The binder covers a mostly helical surface of an NTP pyrophosphohydrolase MazG-like domain-containing protein from Candidatus Woesearchaeota. On this surface, a tyrosine and a leucine lie among polar residues, several of them glutamates. The binder is a nanobody, numbered sequentially along its chain, as is the target. All structures and verdicts on binding here come from prediction, with nothing measured.

Target sequence: MKHVFESLYELQKKNLQYSAWAKQTSLKQRVEELQSEVAEVMEEVENEQWDKFGDEMGDVFWDCLGVMAKAEQEGHFDSKKVLEHIYQKFTERKPYLLEERHADRDEEKELWHTVKAKQKERALNLR

Starting nanobody: QVQLQESGGGLVQAGGSLRLSCAASGNDDSFLMMGWYRQAPGKEREFVAAIYFNGTTRYADSVKGRFTISRDNAKNTVYLQMNSLKPEDTAVYYCASDVLTYWGQGTQVTVSS

In silico complex, binder last:
Amino acid sequence: MKHVFESLYELQKKNLQYSAWAKQTSLKQRVEELQSEVAEVMEEVENEQWDKFGDEMGDVFWDCLGVMAKAEQEGHFDSKKVLEHIYQKFTERKPYLLEERHADRDEEKELWHTVKAKQKERALNLR
Amino acid sequence: QVQLQESGGGLVQAGGSLRLSCAASGNDDSFLMMGWYRQAPGKEREFVAAIYFNGTTRYADSVKGRFTISRDNAKNTVYLQMNSLKPEDTAVYYCASDVLTYWGQGTQVTVSS
Repeated sequence: MKHVFESLYELQKKNLQYSAWAKQTSLKQRVEELQSEVAEVMEEVENEQWDKFGDEMGDVFWDCLGVMAKAEQEGHFDSKKVLEHIYQKFTERKPYLLEERHADRDEEKELWHTVKAKQKERALNLR
Repeated sequence: QVQLQESGGGLVQAGGSLRLSCAASGNDDSFLMMGWYRQAPGKEREFVAAIYFNGTTRYADSVKGRFTISRDNAKNTVYLQMNSLKPEDTAVYYCASDVLTYWGQGTQVTVSS
């Protein structure tokens, strides 16, 4: 699994290097394509078309990686730093995951709101 | 292949101190998080402490104020300083990383009264 995720992102980087379409397509257009793919997944869920669901989710994930690769190429962010930030954000908000314990809905809500507020204060204090 | 190796366990009197080490080898990539877990006989494994790539730390309530986790990135090693040890701290201590993908073999800590 880990190798497959990493390989897909590296393949998107090659896409930007070798594909005329990927080089010519703007960041906005790639976000619009992602939006369209998500809409297709919603229709499949609403219509219970589970035979297509895996392929469409794969397409959504591919488009997400494409948007990230394009934005990184244009200098808007470093994808490693973005992913490291997201890892810390959610492991802080959901500490029970790596504590290997169950949390009920009340604890989940309390942790989410409390930690989110602390994270926002931390970000403002870096101003 | 990543390997984690704990060391520094042993027998200590209540109120004493120990320092555990976890050395990582096999891959030069930084870990997102490294942590310490412990398992006493007949009990489930429990979280003790963790340190993120950016130095942020977390502790189980039972060890706050007594244990300190730290990291030496140059040596790719994580430490657990355990002070004011109690008999209930007796356990095998394991280090783990990321989403608990990599685990050490464990080091025994025994705290006698």

At the start, CDR1 lies against the target's Glu84, Tyr87 and Leu98, while CDR2 follows the helix from Glu84 to Glu92 and reaches Glu99. CDR3 and the framework meet the target between Tyr87 and Glu100. Each design modifies the running best, initially this starting nanobody.

## Design 1: position 32

Leu32Lys, in CDR1, is disfavored by the calculation. The binder's leucine rests against the target's Glu84 and Tyr87, and the lysine variant has no reliable pose. Although lysine could pair with the glutamate, the result suggests that a compact hydrophobic side chain matters more here.

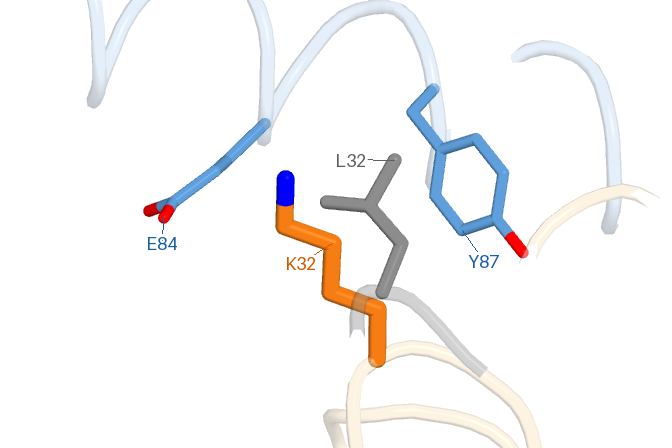
Leu32Lys beside the target's Glu84 and Tyr87, with the old side chain gray, the new one orange and target residues blue. These views use one predicted model apiece and draw its polar contacts as dashes; the text goes by what most predictions agree on, which may be fewer bonds.

## Design 2: all three loops

With Leu32Phe, Arg58Gln and Leu100Val, the modelled interface deteriorates. Phenylalanine adds bulk beside the target's Glu84 and Tyr87, glutamine removes the charge that pairs with its Glu99, and valine shortens the side chain against its Glu100. The pose is uncertain, and any of the three could be responsible.

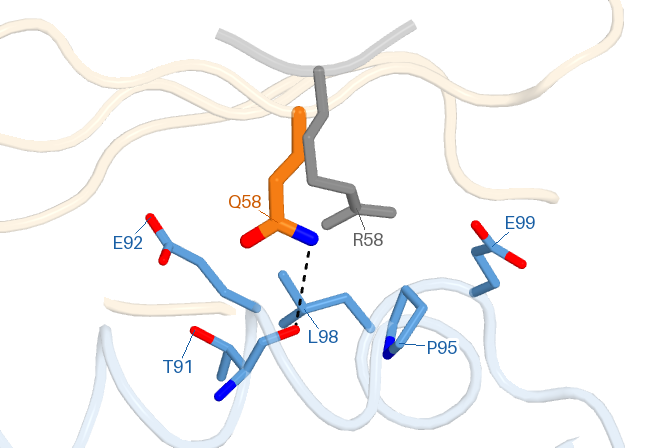
Arg58Gln near the target's Pro95, Leu98 and Glu99.

## Design 3: positions 28 and 98

Asp28Ile and Asp98Leu together are predicted to be damaging. The binder's Asp28, in CDR1, has no lasting contact with the target, while Asp98, in CDR3, hydrogen-bonds through its backbone to the target's Tyr87. Leucine could in principle keep that bond, so the old contacts do not explain the result, and no trustworthy new pose emerges.

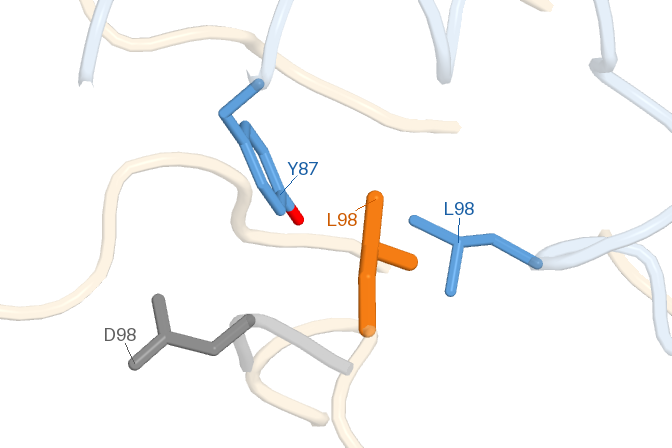
Asp98Leu, laid onto the earlier pose, near the target's Tyr87 and Leu98.

## Design 4: positions 58 and 98

The calculation disfavors Arg58Phe with Asp98Asn. Phenylalanine cannot replace the arginine's salt bridge to the target's Glu99, while asparagine keeps the aspartate's shape without its charge. The lost bridge is a plausible cause, but the complex is too uncertain to confirm it.

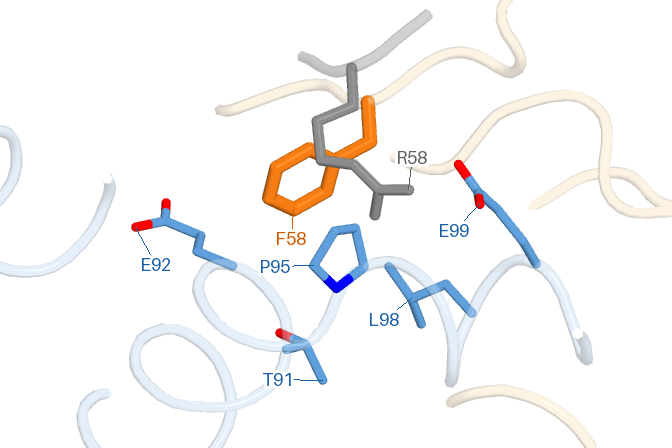
Arg58Phe near the target's Pro95, Leu98 and Glu99.

## Design 5: positions 33 and 98

Pairing Met33Leu with Asp98Asn makes the modelled interface deteriorate. The binder's Met33, in CDR1, lies against the target's Tyr87 and Leu98, and Asp98 also meets that tyrosine. Both changes are chemically mild, yet the variant cannot be placed with confidence, and their effects cannot be separated.

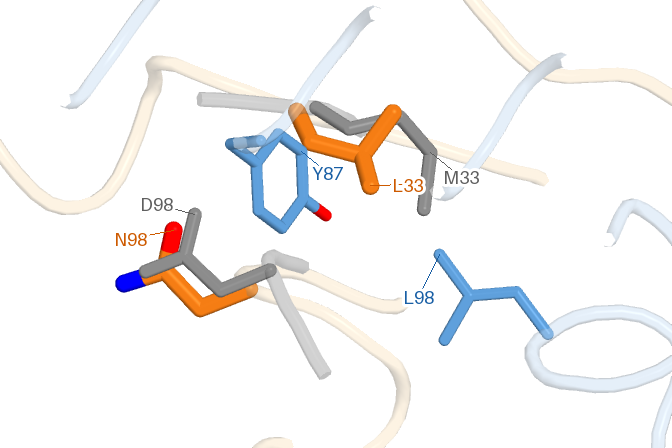
Asp98Asn and Met33Leu, laid onto the earlier pose, beside the target's Tyr87 and Leu98.

## Design 6: CDR2 and CDR3

Tyr52Leu, Asp98Tyr and Tyr102Phe are jointly disfavored by the calculation. The binder's Tyr52 spans the target's Tyr87, Gln88, Thr91 and Glu92 and hydrogen-bonds to Thr91. Leucine has neither its ring nor its hydroxyl, a likely cost, though no dependable pose shows this. The other changes add bulk near the target's Tyr87 and alter a residue that only grazes its Lys2.

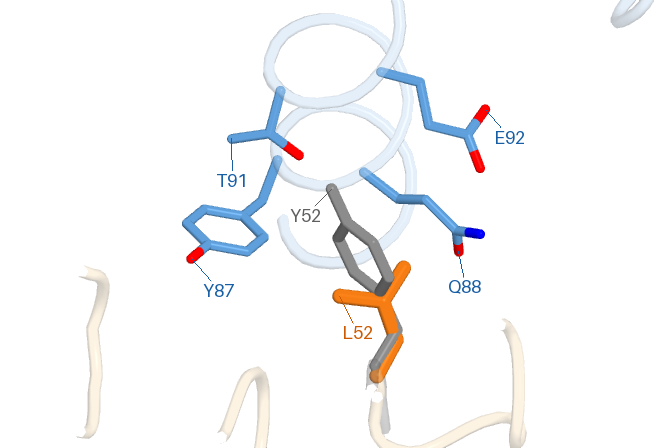
Tyr52Leu, laid onto the earlier pose, among the target's Tyr87, Gln88, Thr91 and Glu92.

## Design 7: positions 54 and 58

The CDR2 pair Asn54Gln and Arg58Met is predicted to be damaging. Glutamine lengthens the side chain that hydrogen-bonds to the target's Gln88, and methionine offers no charge to its Glu99. Either could weaken the polar contacts, but the pose is unresolved. The starting nanobody remains the running best.

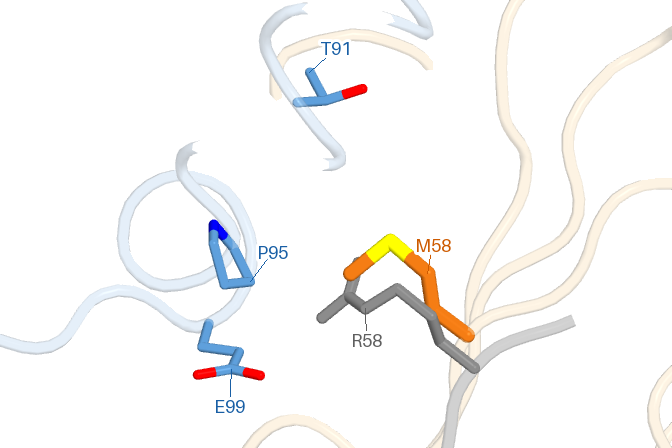
Arg58Met near the target's Thr91, Pro95 and Glu99.

## Design 8: positions 53, 54 and 56

With Phe53Arg, Asn54Asp and Thr56Ile in CDR2, the modelled interface improves. Arginine turns a nonpolar contact with the target's Glu84 into a salt bridge, aspartate keeps the hydrogen bond to its Gln88, and isoleucine gives up a bond to Gln88 to lean on the target's Arg122.

Elsewhere, the binder's Asp29 pairs with the target's Lys80, Phe47 reaches the target's Leu98, and the Val99 backbone bonds to the target's Tyr87. The binder's Tyr52 loses its packing against Tyr87 and Thr91. No single change can be credited, and all three enter the running best.

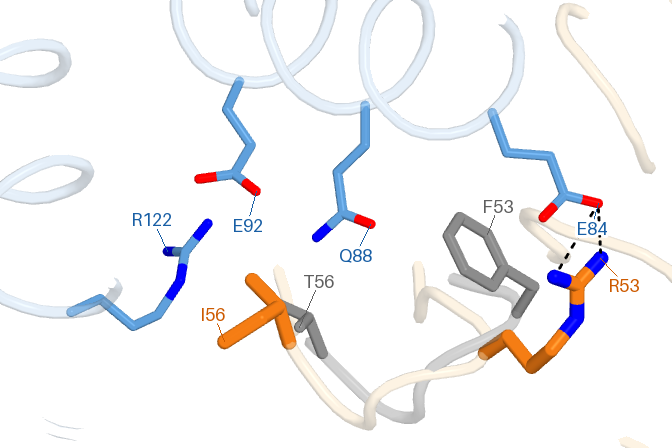
Thr56Ile and Phe53Arg with the target's Glu84, Gln88, Glu92 and Arg122.

## Design 9: position 56

Ile56Ser alone is disfavored by the calculation. The isoleucine lies against the target's Arg122, whose long side chain offers some nonpolar surface, and the serine variant yields no convincing pose. Serine is probably too small and polar to make this contact.

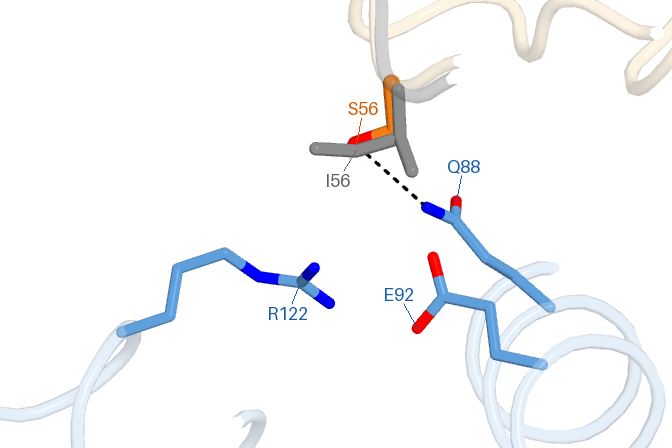
Ile56Ser near the target's Gln88, Glu92 and Arg122.

## Design 10: position 99

Val99Glu, in CDR3, is predicted to be tolerated, with little net effect. Valine touches the target's Tyr87 and bonds to it through the backbone, whereas glutamate forms a salt bridge with the target's Lys2. The binder's Leu100 gains contact with the target's Leu98 as Phe47 loses it. These exchanges seem to cancel, and the running best keeps valine.

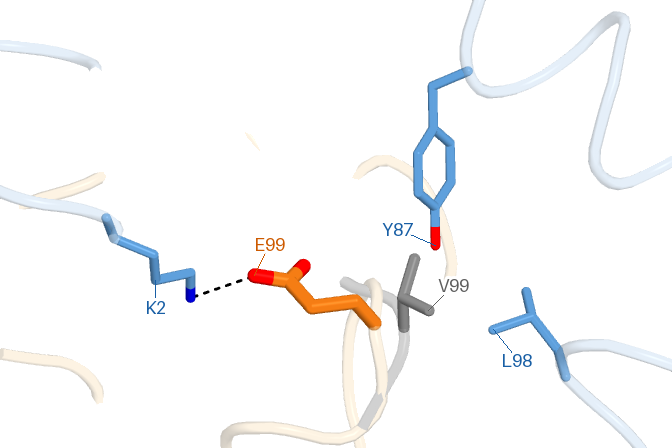
Val99Glu with the target's Lys2, Tyr87 and Leu98.

## Design 11: positions 32, 58 and 98

The modelled interface deteriorates sharply with Leu32Glu, Arg58Tyr and Asp98Glu. At position 32, a negative charge replaces the leucine beside the target's Glu84, which could cause repulsion. The binder's Arg58 now rests on the target's Pro95, and Asp98 only brushes its Tyr87. Where their replacements sit is unclear, so the blame stays shared.

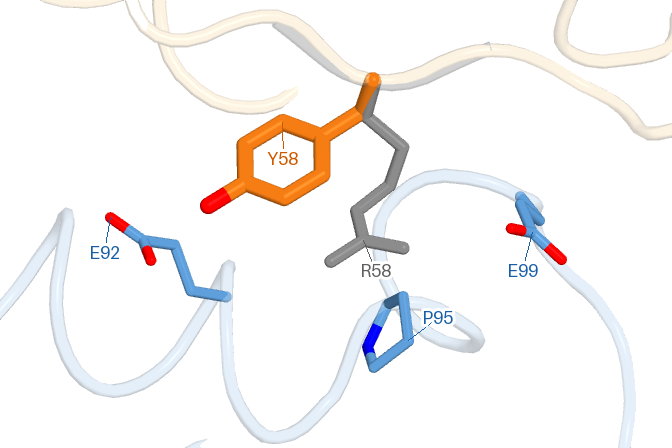
Arg58Tyr, laid onto the earlier pose, near the target's Glu92, Pro95 and Glu99.

## Design 12: positions 33 and 99

Met33Leu with Val99Glu is predicted to be advantageous. In the running best, the methionine touches only the target's Leu98, while the branched leucine reaches both that residue and Tyr87. The new glutamate keeps valine's contacts with Tyr87, without a bridge to the target's Lys2, and the binder's Leu100 leaves the target's Glu100.

Since Val99Glu alone is neutral, the gain probably comes from Leu33 or from the pairing. Design 5 also contains Leu33, but with a different partner and background. Both changes are carried forward.

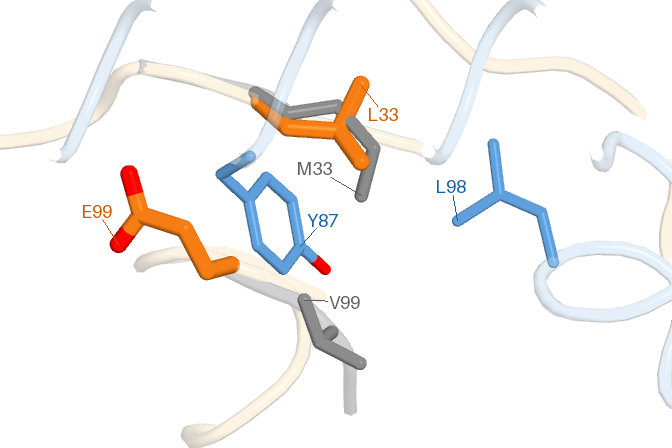
Val99Glu and Met33Leu beside the target's Tyr87 and Leu98, with the old binder laid onto the new pose.

## Design 13: positions 52, 58 and 102

The calculation strongly disfavors Tyr52Asn, Arg58Tyr and Tyr102Asp. Asn52 bonds to the target's Glu92 but loses the ring's packing and the bond to Thr91. Tyr58 spreads over the target's Thr91, Pro95, Leu98 and Glu99. It avoids the arginine's like-charge approach to the target's Arg101, but forfeits the salt bridge to Glu99 seen in the running best. Asp102 drops a hydrogen bond to the target's Lys2.

The binder's Tyr37, Arg45 and Ile56 also lose contacts, while its Phe47 and Tyr59 gain some. The new contacts apparently cannot make up for those lost.

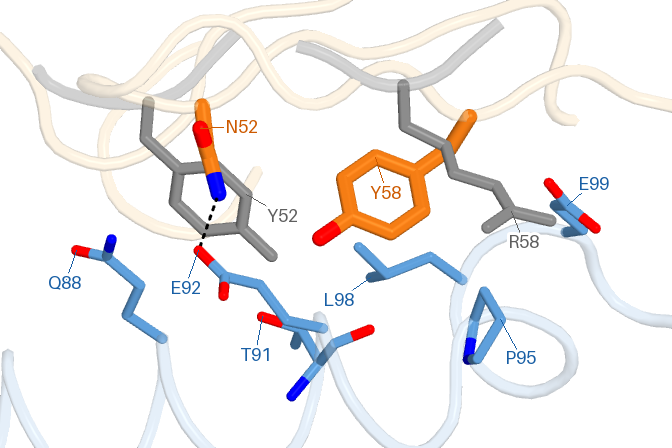
Arg58Tyr and Tyr52Asn with the target's Thr91, Glu92, Pro95 and Glu99.

## Design 14: positions 53 and 101

Arg53Ala with Thr101Asn leaves the modelled interface essentially unchanged. Alanine gives up the salt bridge to the target's Glu84, and asparagine in CDR3 skims its Lys2 as threonine does. The binder's Phe47 also loses contact with the target's Leu98. The bridge therefore looks dispensable here, but neither change is kept.

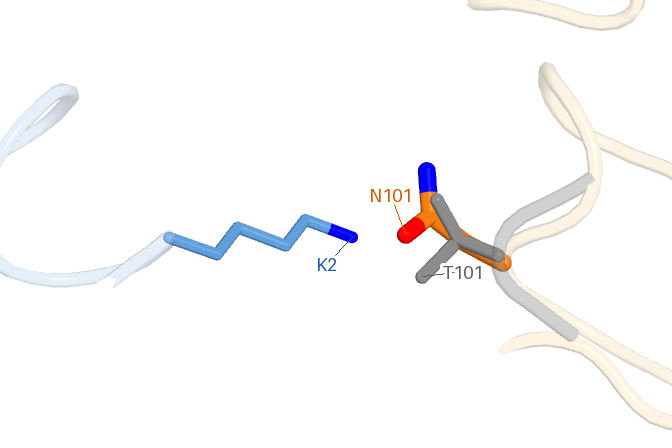
Thr101Asn beside the target's Lys2.

## Design 15: positions 29, 30 and 32

Asp29Leu, Ser30Ala and Leu32Ile, all in CDR1, are predicted to be severely damaging. Leu29 loses the salt bridge to the target's Lys80, and Ala30 loses faint contacts with its Lys80 and Glu84. Ile32 still meets the target's Glu84 and Tyr87. New contacts from the binder's Tyr52 and Thr101 do not compensate. The broken bridge is the most visible suspect, though it is not tested alone.

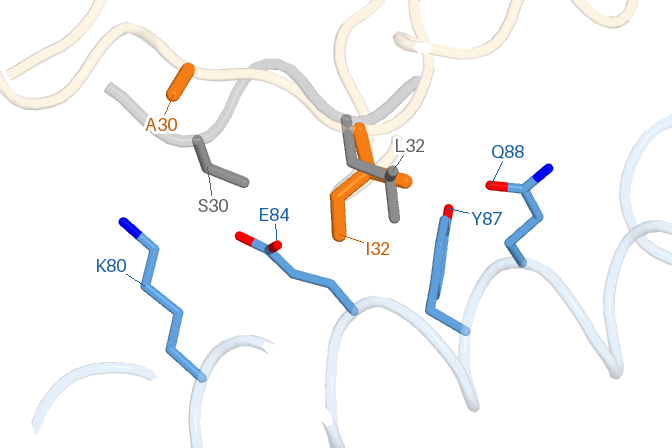
Leu32Ile and Ser30Ala near the target's Lys80, Glu84, Tyr87 and Gln88.

## Design 16: position 98

Asp98Leu on its own is favored by the calculation and joins the running best. The aspartate has only a glancing contact with the target's Lys2. Leucine settles against the target's Leu98 and bonds through its backbone to Tyr87, while the binder's Tyr52 gains a bond to the target's Glu92 backbone.

A nonpolar side chain plausibly suits this patch in the present background. The opposite outcome in design 3 may reflect Asp28Ile or the different surrounding residues.

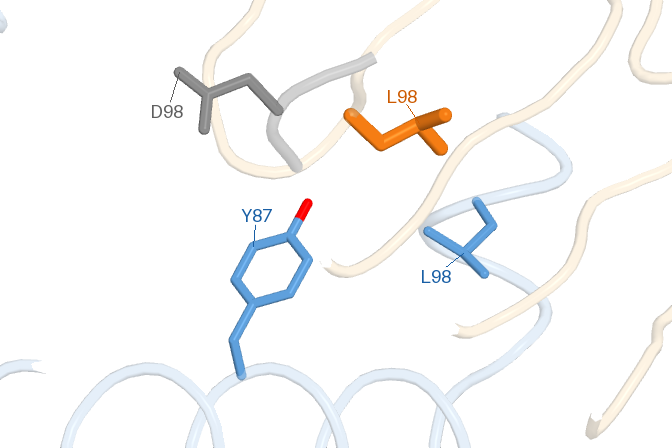
Asp98Leu beside the target's Tyr87 and Leu98, with the old binder laid onto the new pose.

## Design 17: positions 32, 52 and 102

Under Leu32Tyr, Tyr52Asp and Tyr102Gly, the modelled interface deteriorates greatly. Tyrosine may crowd the target's Glu84 and Tyr87. Aspartate replaces a ring that hydrogen-bonds to the target's Thr91 and Glu92 backbone, bringing negative charge near that glutamate. Glycine removes a marginal contact with the target's Lys2. Without a credible pose, these explanations remain tentative.

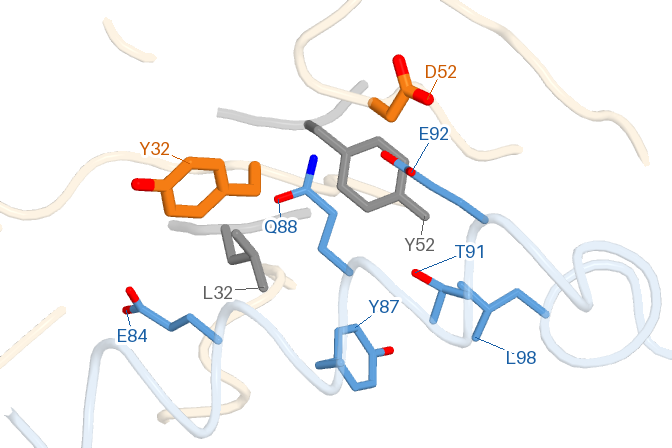
Tyr52Asp and Leu32Tyr near the target's Glu84, Tyr87, Thr91 and Glu92.

## What the target wants

The overall best is design 16, carrying Met33Leu, Phe53Arg, Asn54Asp, Thr56Ile, Asp98Leu and Val99Glu. Its pose is confident, and its predicted interface is far better than the starting one.

Final nanobody: QVQLQESGGGLVQAGGSLRLSCAASGNDDSFLLMGWYRQAPGKEREFVAAIYRDGITRYADSVKGRFTISRDNAKNTVYLQMNSLKPEDTAVYYCASLELTYWGQGTQVTVSS

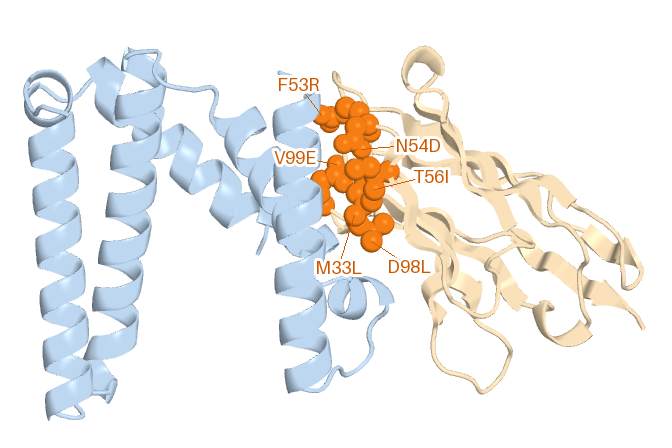
The final complex, with the target pale blue, the binder pale orange and side chains that differ from the start as orange spheres.

The predictions favor leucines at binder positions 32, 33 and 98, covering the target's Tyr87 and Leu98, and isoleucine at 56 against its Arg122. They also favor keeping Tyr52, whose ring and hydroxyl engage the target's helix from Gln88 to Glu92. In the framework, the untested Tyr37, Arg45 and Phe47 hold the target's Leu98 to Glu100.

Around this core, the favored design pairs the binder's Asp29 with the target's Lys80, Asp54 with its Gln88, and Arg58 with its Glu99. Binder positions 53 and 99 appear more permissive, and a salt bridge at either is no guarantee of a predicted gain.

The calculations argue most directly against lysine at binder position 32 and serine at 56. Every design replacing the binder's Asp29, Leu32, Tyr52 or Arg58 is disfavored, though nearly all of that evidence comes from combined changes. The predictions therefore favor preserving these residues while fitting aliphatic side chains to the target's nonpolar patch.